The target is the ribosomal protein S18-alanine N-acetyltransferase from Bilophila.

Target sequence, possibly one domain of the protein: MNHATPSGYGPCIRMTAGDASALAELESCCFALPWTQEAFAEALTGLTFSAFGIRDEAAGGLAAYIGVYHTPDEVEILNIAVRADRRRRGYGRLLMAAALRDAAETGILRAVLEVRTSNAPAIALYESFGFEKAGRRRGYYHDTGEDALIYVLDLTVPRLSFNPDSGRKPCEPSSPPTGK

Starting minibinder: MTIEEKLEKLFKEDGEKLLEEIIKQGDDEAPTILKVLKELREKYRPKPSRPAQQYFMMTQARVEKALREKIAER

The structures described here and the effect of each sequence change are inferred from computer predictions, not measured.

The first variant, with binder mutations Arg50 to Ser, Met57 to Ile and Met58 to Arg, is predicted to bind less potently than the starting design. All three sit on the binder's third helix. Originally, Arg50 forms a salt bridge with target Glu27, Met57 rests among target Trp35, Phe49, Tyr69 and Leu78, and Met58 lies against target Glu38 and Ala39. The variant cannot be placed reliably on the target, plausibly because a charge pair and hydrophobic packing are disturbed together. The starting design remains the incumbent.

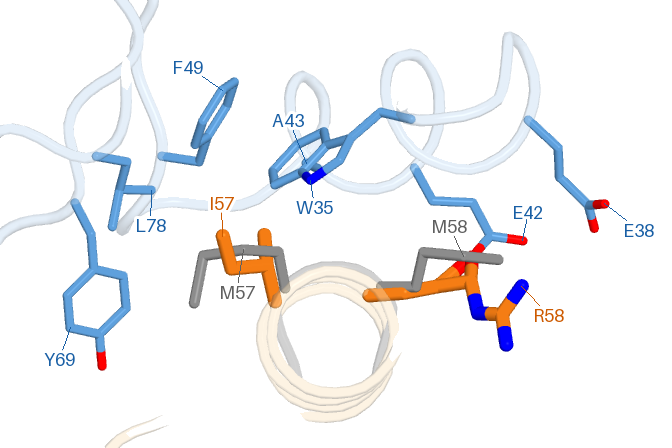
Binder Met57 to Ile and Met58 to Arg near target Trp35, Glu38 and Tyr69, with old side chains gray, new ones orange and target residues blue. Throughout, dashed lines are the polar contacts of just the one model drawn; the text goes by what most predictions agree on, which may be fewer bonds.

Next come binder Ala30 to Asp and Gln60 to His. Predicted affinity: improved. On the second helix, Asp30 meets target Leu47, where alanine had no lasting contact. On the third, His60 gives up glutamine's contact with target Thr48 but stays against target Tyr69 and adds a hydrogen bond to it. Binder Leu34 also gains contact with target Leu47 and Pro72, and binder Leu37 with target Thr48, suggesting a better seated second helix. Either mutation could be responsible, and both carry forward in the new incumbent.

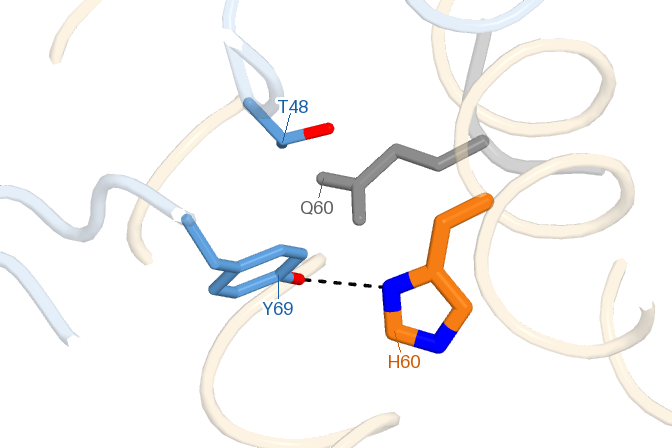
Binder Gln60 to His beside target Thr48 and Tyr69.

For binder Lys38 to Arg, Arg50 to Lys and Gln54 to Val, the predicted effect on binding is strongly unfavorable. In the incumbent, Lys38 touches target Thr71 and Pro72, Arg50 supplements its salt bridge with a hydrogen bond to the backbone of target Leu33, and Gln54 hydrogen bonds to both backbone and side chain of target Thr36. No dependable complex emerges. The charges are preserved, so the loss may reflect side-chain shape and hydrogen bonding.

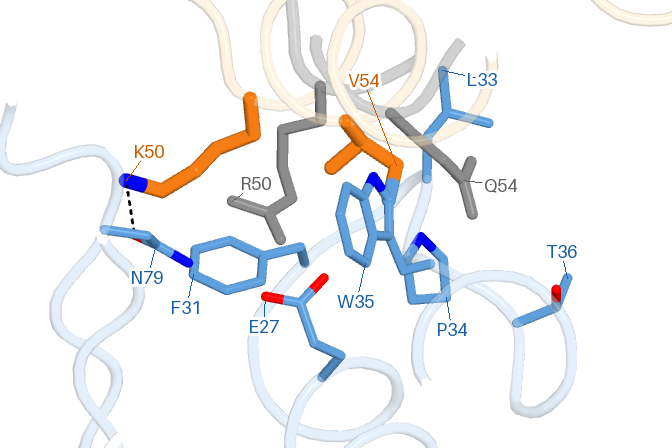
Binder Arg50 to Lys and Gln54 to Val near target Glu27, Leu33, Trp35 and Thr36.

Mutating binder Arg45 to Val and Gln54 to Ser renders the design far less potent in the prediction. Arg45, in the loop before the third helix, ordinarily pairs with target Glu76 and Glu114, which valine cannot do. Serine is polar but probably too short to reach target Thr36 while covering target Trp35 and Ala39 as glutamine does. The variant's own contacts are uncertain.

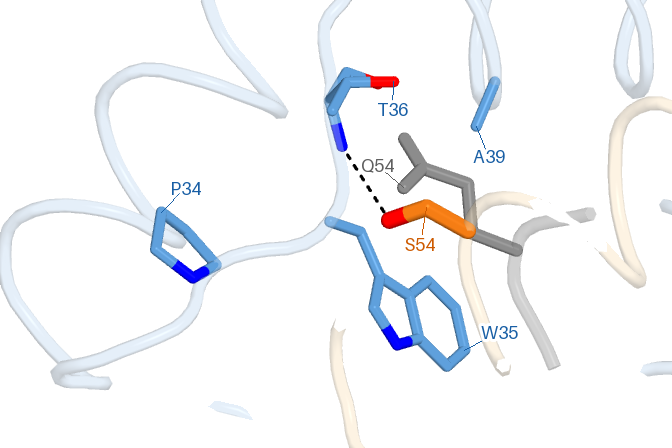
Binder Gln54 to Ser beside target Trp35, Thr36 and Ala39.

With binder Lys35 to Gly and Arg50 to Gln, computed affinity worsens sharply, and no clear binding mode remains. Lys35 only grazes target Pro72, although glycine could loosen the second helix. Glutamine at binder position 50 can still donate hydrogen bonds but has no charge to offer target Glu27. Either effect may contribute.

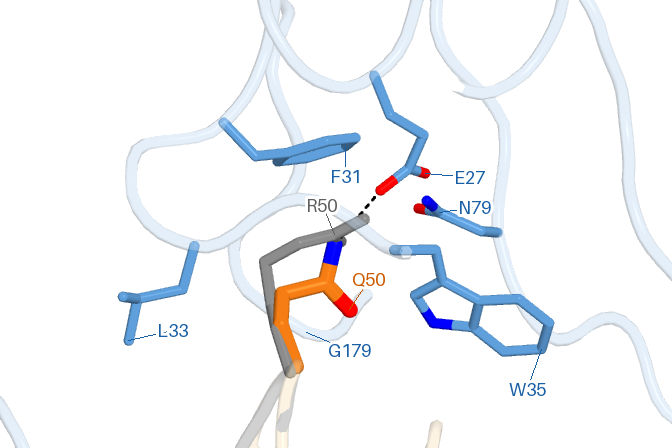
Binder Arg50 to Gln near target Glu27, Phe31, Leu33 and Trp35.

Binder Arg41 to Leu and Arg45 to Ala are evaluated together, and the prediction is strongly unfavorable. Arg41, on the second helix, lies against target Tyr69 and shares target Glu76 with Arg45 as a salt-bridge partner. The variant has no trustworthy placement, perhaps because the acidic patch of target Glu76 and Glu114 loses both of its positive partners.

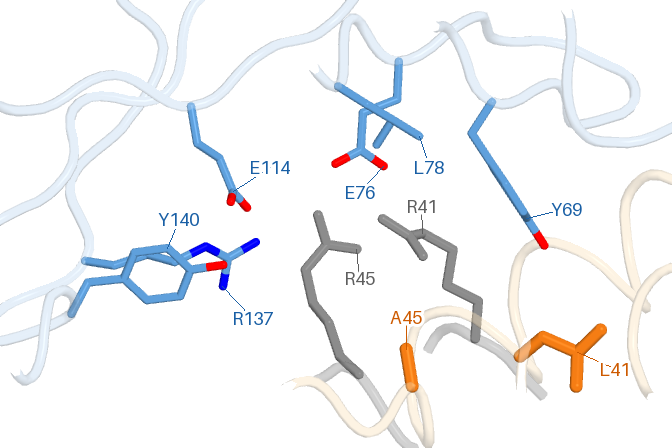
Binder Arg41 to Leu and Arg45 to Ala, overlaid on the incumbent's pose, near target Tyr69, Glu76 and Glu114.

Changing Asp30 to Glu, Gln53 to Glu and Met57 to Phe is expected to make the binder less potent. Glu30 loses the contact with target Leu47. Glu53, on the third helix, still brushes target Trp35 but no longer Leu78. Phe57 keeps target Trp35 and Leu78 and exchanges Phe49 for Tyr69, so a ring can be accommodated, though it may fit less well than flexible methionine.

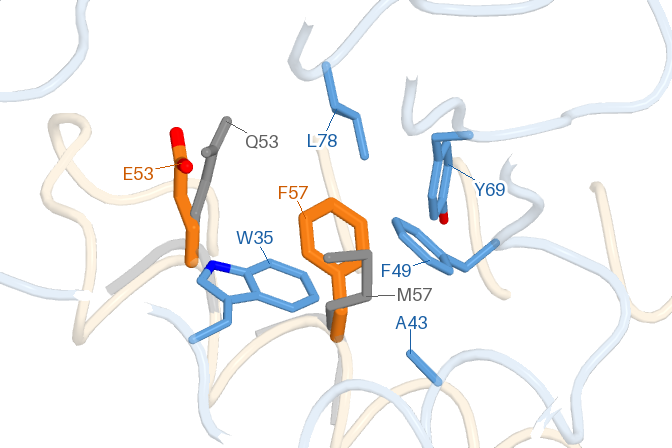
Binder Met57 to Phe and Gln53 to Glu near target Trp35, Phe49, Tyr69 and Leu78.

The next variant carries binder Asp30 to Tyr, Ala61 to Ser and Glu64 to Ala. Modelled affinity: much worse. Tyr30 hardly reaches target Leu47. Ala64, on the third helix, still touches that leucine but loses glutamate's hydrogen bond to its backbone and the contact with target Gly46. Ser61 gains a hydrogen bond to the backbone of target Glu42, and binder Met58 now meets that residue too. These additions apparently fail to offset a weaker hold on the target's Leu47 loop.

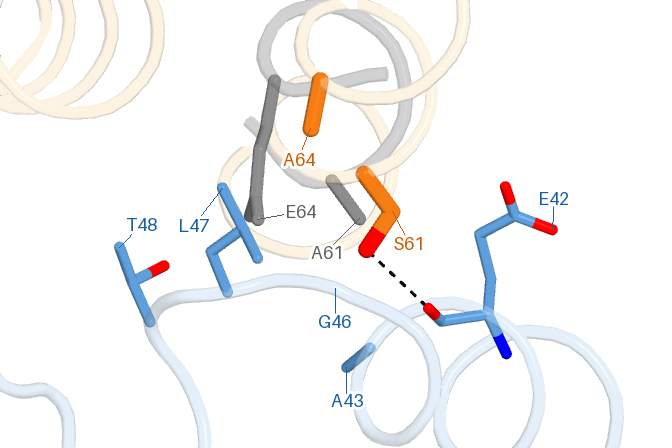
Binder Glu64 to Ala and Ala61 to Ser near target Glu42, Gly46 and Leu47.

On binder Asp30 to Asn with Arg45 to Gln, the computed call is neutral, and the incumbent stays. Asn30 preserves the contact with target Leu47, suggesting that no charge is needed there. Gln45 loses the salt bridges to target Glu76 and Glu114 and only skims target Arg137. It also removes a positive charge from beside that arginine, so lost attraction and relieved repulsion may roughly cancel.

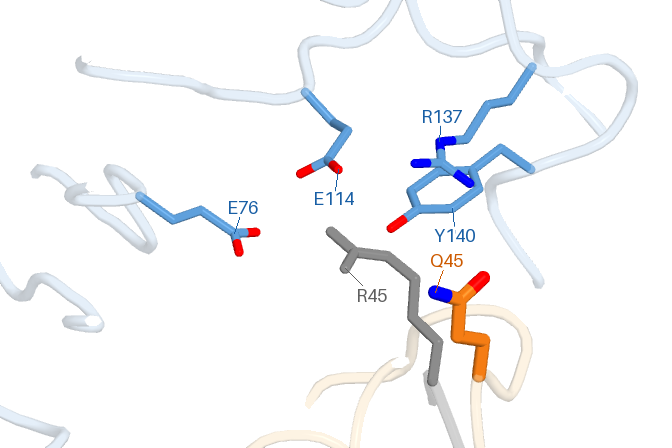
Binder Arg45 to Gln among target Glu76, Glu114 and Arg137.

Arg50 to Lys, Met57 to Arg and Arg62 to Glu together leave the binder far less potent in the prediction, without a reliable bound structure. Lysine lacks the broad, flat group that Arg50 brings to target Glu27, Phe31 and Leu33. Arg57 would push a charge into the hydrophobic patch around target Trp35, and Glu62, on the third helix, would turn a salt bridge with target Glu42 into repulsion. Any of these could be costly.

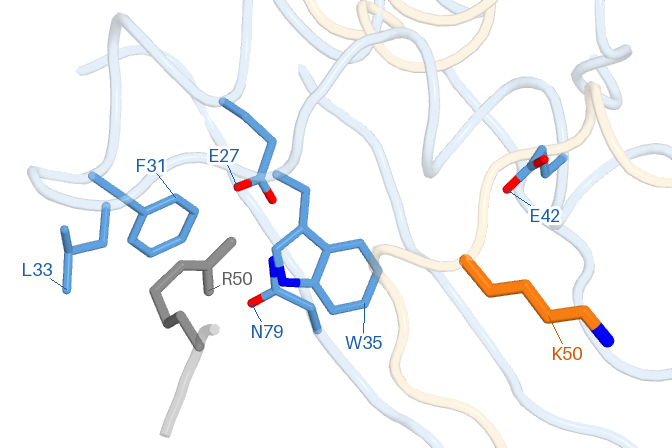
Binder Arg50 to Lys, overlaid on the incumbent's pose, near target Glu27, Phe31 and Leu33.

With binder Pro48 to Trp, Gln54 to Phe and Glu64 to Ser, predicted affinity falls steeply. The incumbent's loop residue Pro48 sits against target Tyr140 and Tyr141, where tryptophan would need much more room. Phe54 cannot make the side-chain hydrogen bonds to target Thr36, and Ser64 may fall short of the backbone of target Leu47. These are inferences from the old contacts, as the new interface is unresolved.

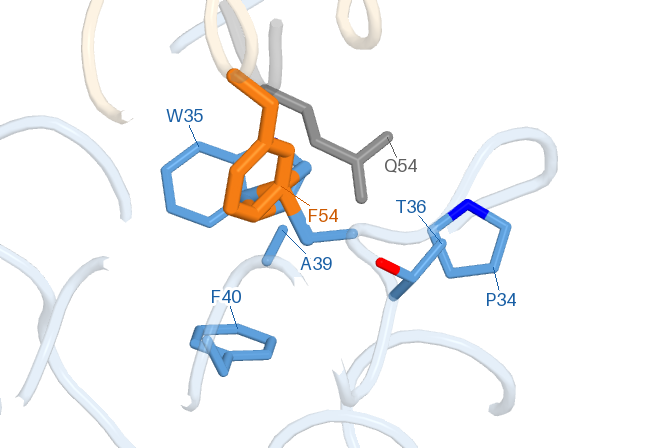
Binder Gln54 to Phe near target Trp35, Thr36 and Ala39.

For binder Leu34 to Asn, Lys35 to Tyr and Glu64 to Gln, the modelled effect is strongly unfavorable. Asn34 keeps target Pro72 but loses target Leu47, Tyr35 settles more firmly on that proline, and Gln64 reproduces glutamate's contacts. The lost hydrophobic pairing of two leucines is the most visible explanation, though removing the charges at binder positions 35 and 64 could also matter.

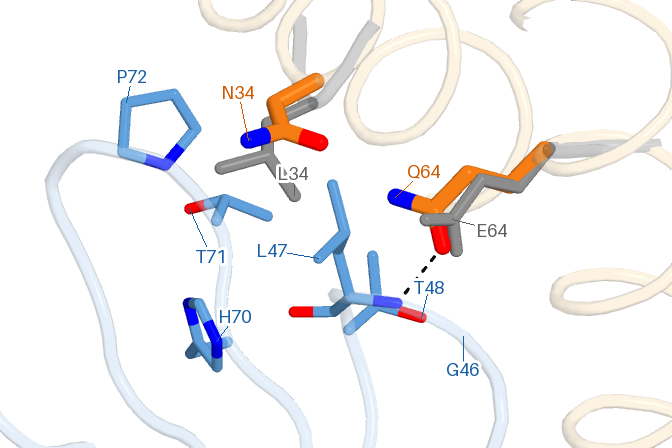
Binder Glu64 to Gln and Leu34 to Asn near target Gly46, Leu47 and Pro72.

Gln54 to Arg with Met57 to Phe is predicted to render the binder far less potent. Both original residues lean on target Trp35, and enlarging them together may crowd it. Phe57 appears in a defined complex in an earlier variant, whereas this one yields none, which casts suspicion on Arg54 without isolating it.

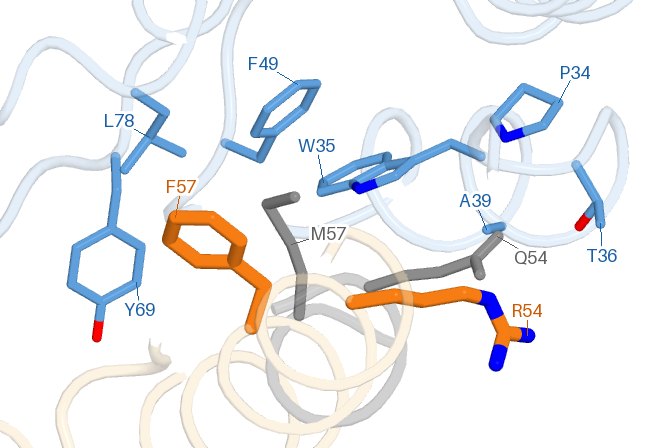
Binder Met57 to Phe and Gln54 to Arg around target Trp35, Thr36 and Phe49.

Next are binder Ile33 to Trp, His60 to Tyr and Ala61 to Asn. Expected affinity: much worse. In the incumbent, Ile33 on the second helix touches target Leu47, His60 hydrogen bonds to target Tyr69, and Ala61 lightly contacts target Glu42 and Ala43. Every replacement is larger, so crowding is plausible, but the variant's position is too uncertain to confirm it.

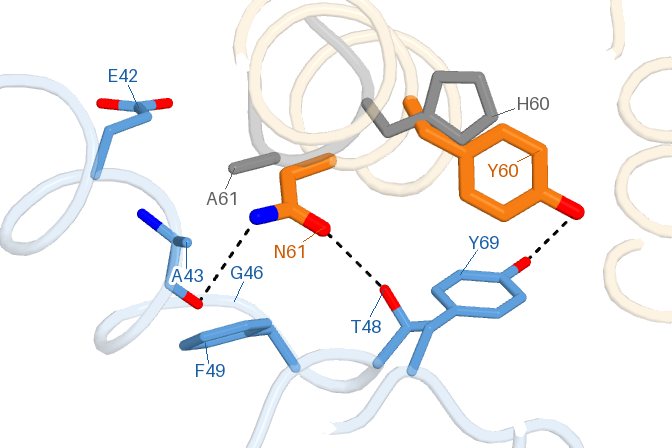
Binder Ala61 to Asn and His60 to Tyr near target Glu42, Ala43 and Tyr69.

Binder Pro51 to Phe, Ala61 to Phe and Glu64 to Tyr are assessed together, and the computed call is strongly unfavorable. Pro51, early in the third helix, normally rests on target Leu33. Three new rings along this face may hold the helix away from the target, while also sacrificing Glu64's hydrogen bond to target Leu47. No convincing arrangement is found.

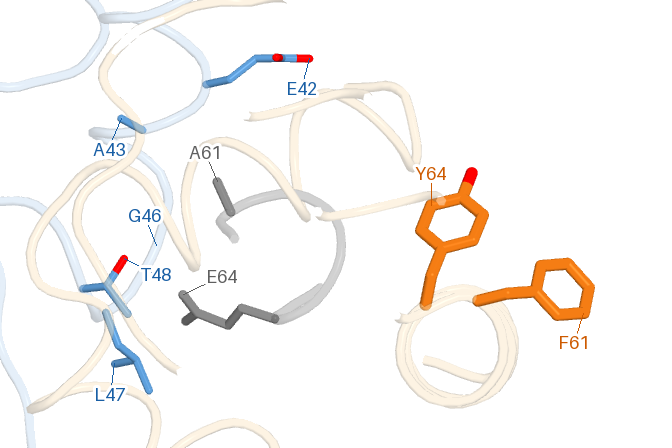
Binder Glu64 to Tyr and Ala61 to Phe, overlaid on the incumbent's pose, near target Glu42, Ala43 and Leu47.

Arg50 to Asp and Arg68 to Pro lower the binder's predicted potency. Asp50 loses arginine's whole network and carries the same charge as target Glu27. Pro68 drops a light contact with target Leu47 and may distort the third helix. The binder shifts: its Leu34 and Leu37 leave the target, its Arg45 and Lys47 engage target Tyr140, and Arg45 also lies against target Arg137. These new loop contacts may soften the loss.

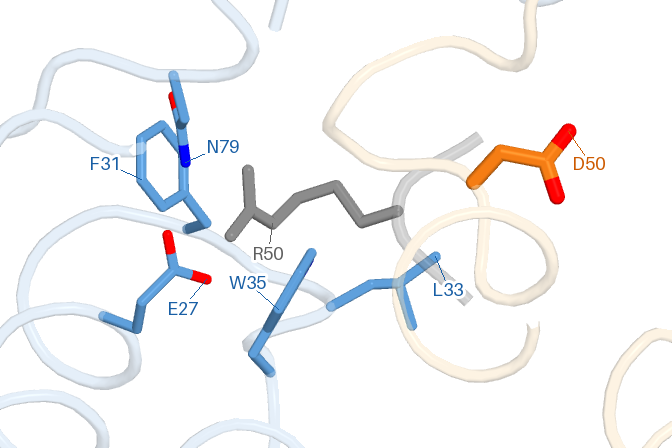
Binder Arg50 to Asp near target Glu27, Phe31, Leu33 and Trp35.

With binder Pro48 to Leu and Arg62 to Glu, computed affinity worsens greatly, and the complex is poorly defined. Leucine remains hydrophobic but lacks the rigidity that may hold the binder's loop against target Tyr140 and Tyr141. Glu62 again replaces the salt-bridge partner of target Glu42 with a like charge. The two effects cannot be separated.

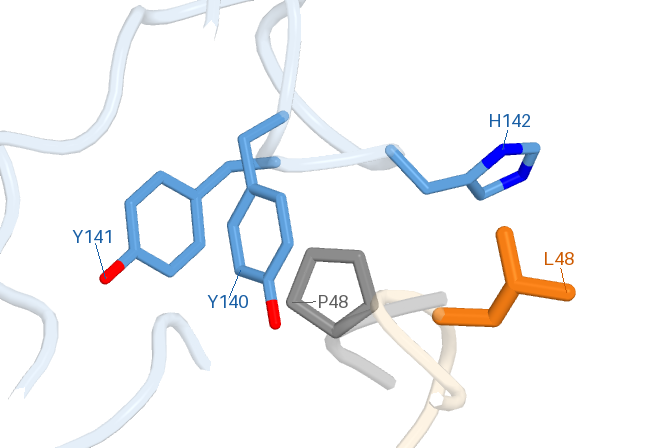
Binder Pro48 to Leu beside target Tyr140, Tyr141 and His142.

For binder Ile3 to Glu, Pro31 to Leu and Ser49 to Thr, the predicted effect is strongly favorable. Leu31 sits against target Pro72, which the binder's proline only grazed, and removing a proline may also steady the second helix. Binder positions 3, on the first helix, and 49, in the loop, have no lasting target contact before or after. Leu31 thus offers the most direct explanation, although indirect help from the others is possible. All three enter the new incumbent.

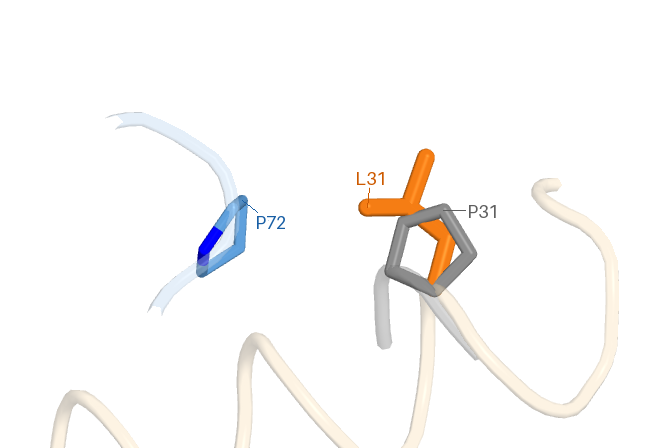
Binder Pro31 to Leu beside target Pro72.

This incumbent is the best design overall, with a confidently modelled interface and far better predicted binding than the start. It carries Ile3 to Glu, Ala30 to Asp, Pro31 to Leu, Ser49 to Thr and Gln60 to His.

Final minibinder: MTEEEKLEKLFKEDGEKLLEEIIKQGDDEDLTILKVLKELREKYRPKPTRPAQQYFMMTHARVEKALREKIAER

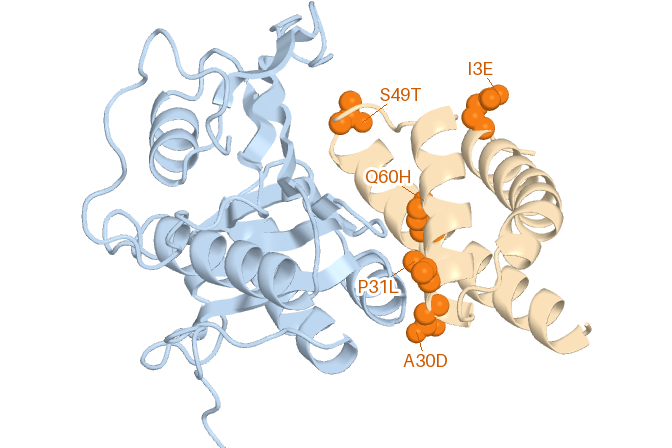
The final complex, with the target pale blue, the binder pale orange and side chains that differ from the start as orange spheres.

The predictions favor a binder that meets this target with two helices and the loop between them, although mutations always come in groups, so each position's role is inferred. On the third helix, they favor Arg50 against target Glu27, Phe31 and Leu33, Gln54 hydrogen bonding to target Thr36, and flexible, hydrophobic Met57 among target Trp35, Phe49, Tyr69 and Leu78. Every variant that replaces one of these three fares worse. Further along, the preferred set is His60 at target Tyr69, a small residue at binder position 61, positive Arg62 opposite target Glu42, and Glu64 reaching the backbone of target Leu47.

On the second helix, the predictions favor aliphatic side chains at positions 31, 33, 34 and 37 to cover target Leu47, Thr48 and Pro72, with Asp or Asn at binder position 30. Binder Lys38 and Arg41 supply positive partners for target Asp73 and Glu76. In the binder's loop, Pro48 suits target Tyr140 and Tyr141, while position 45 appears to tolerate glutamine. The changes to avoid are added bulk along the third helix's contact face, a charge in the target's hydrophobic patch, acidic residues facing target Glu27 or Glu42, and removal of both binder arginines near target Glu76.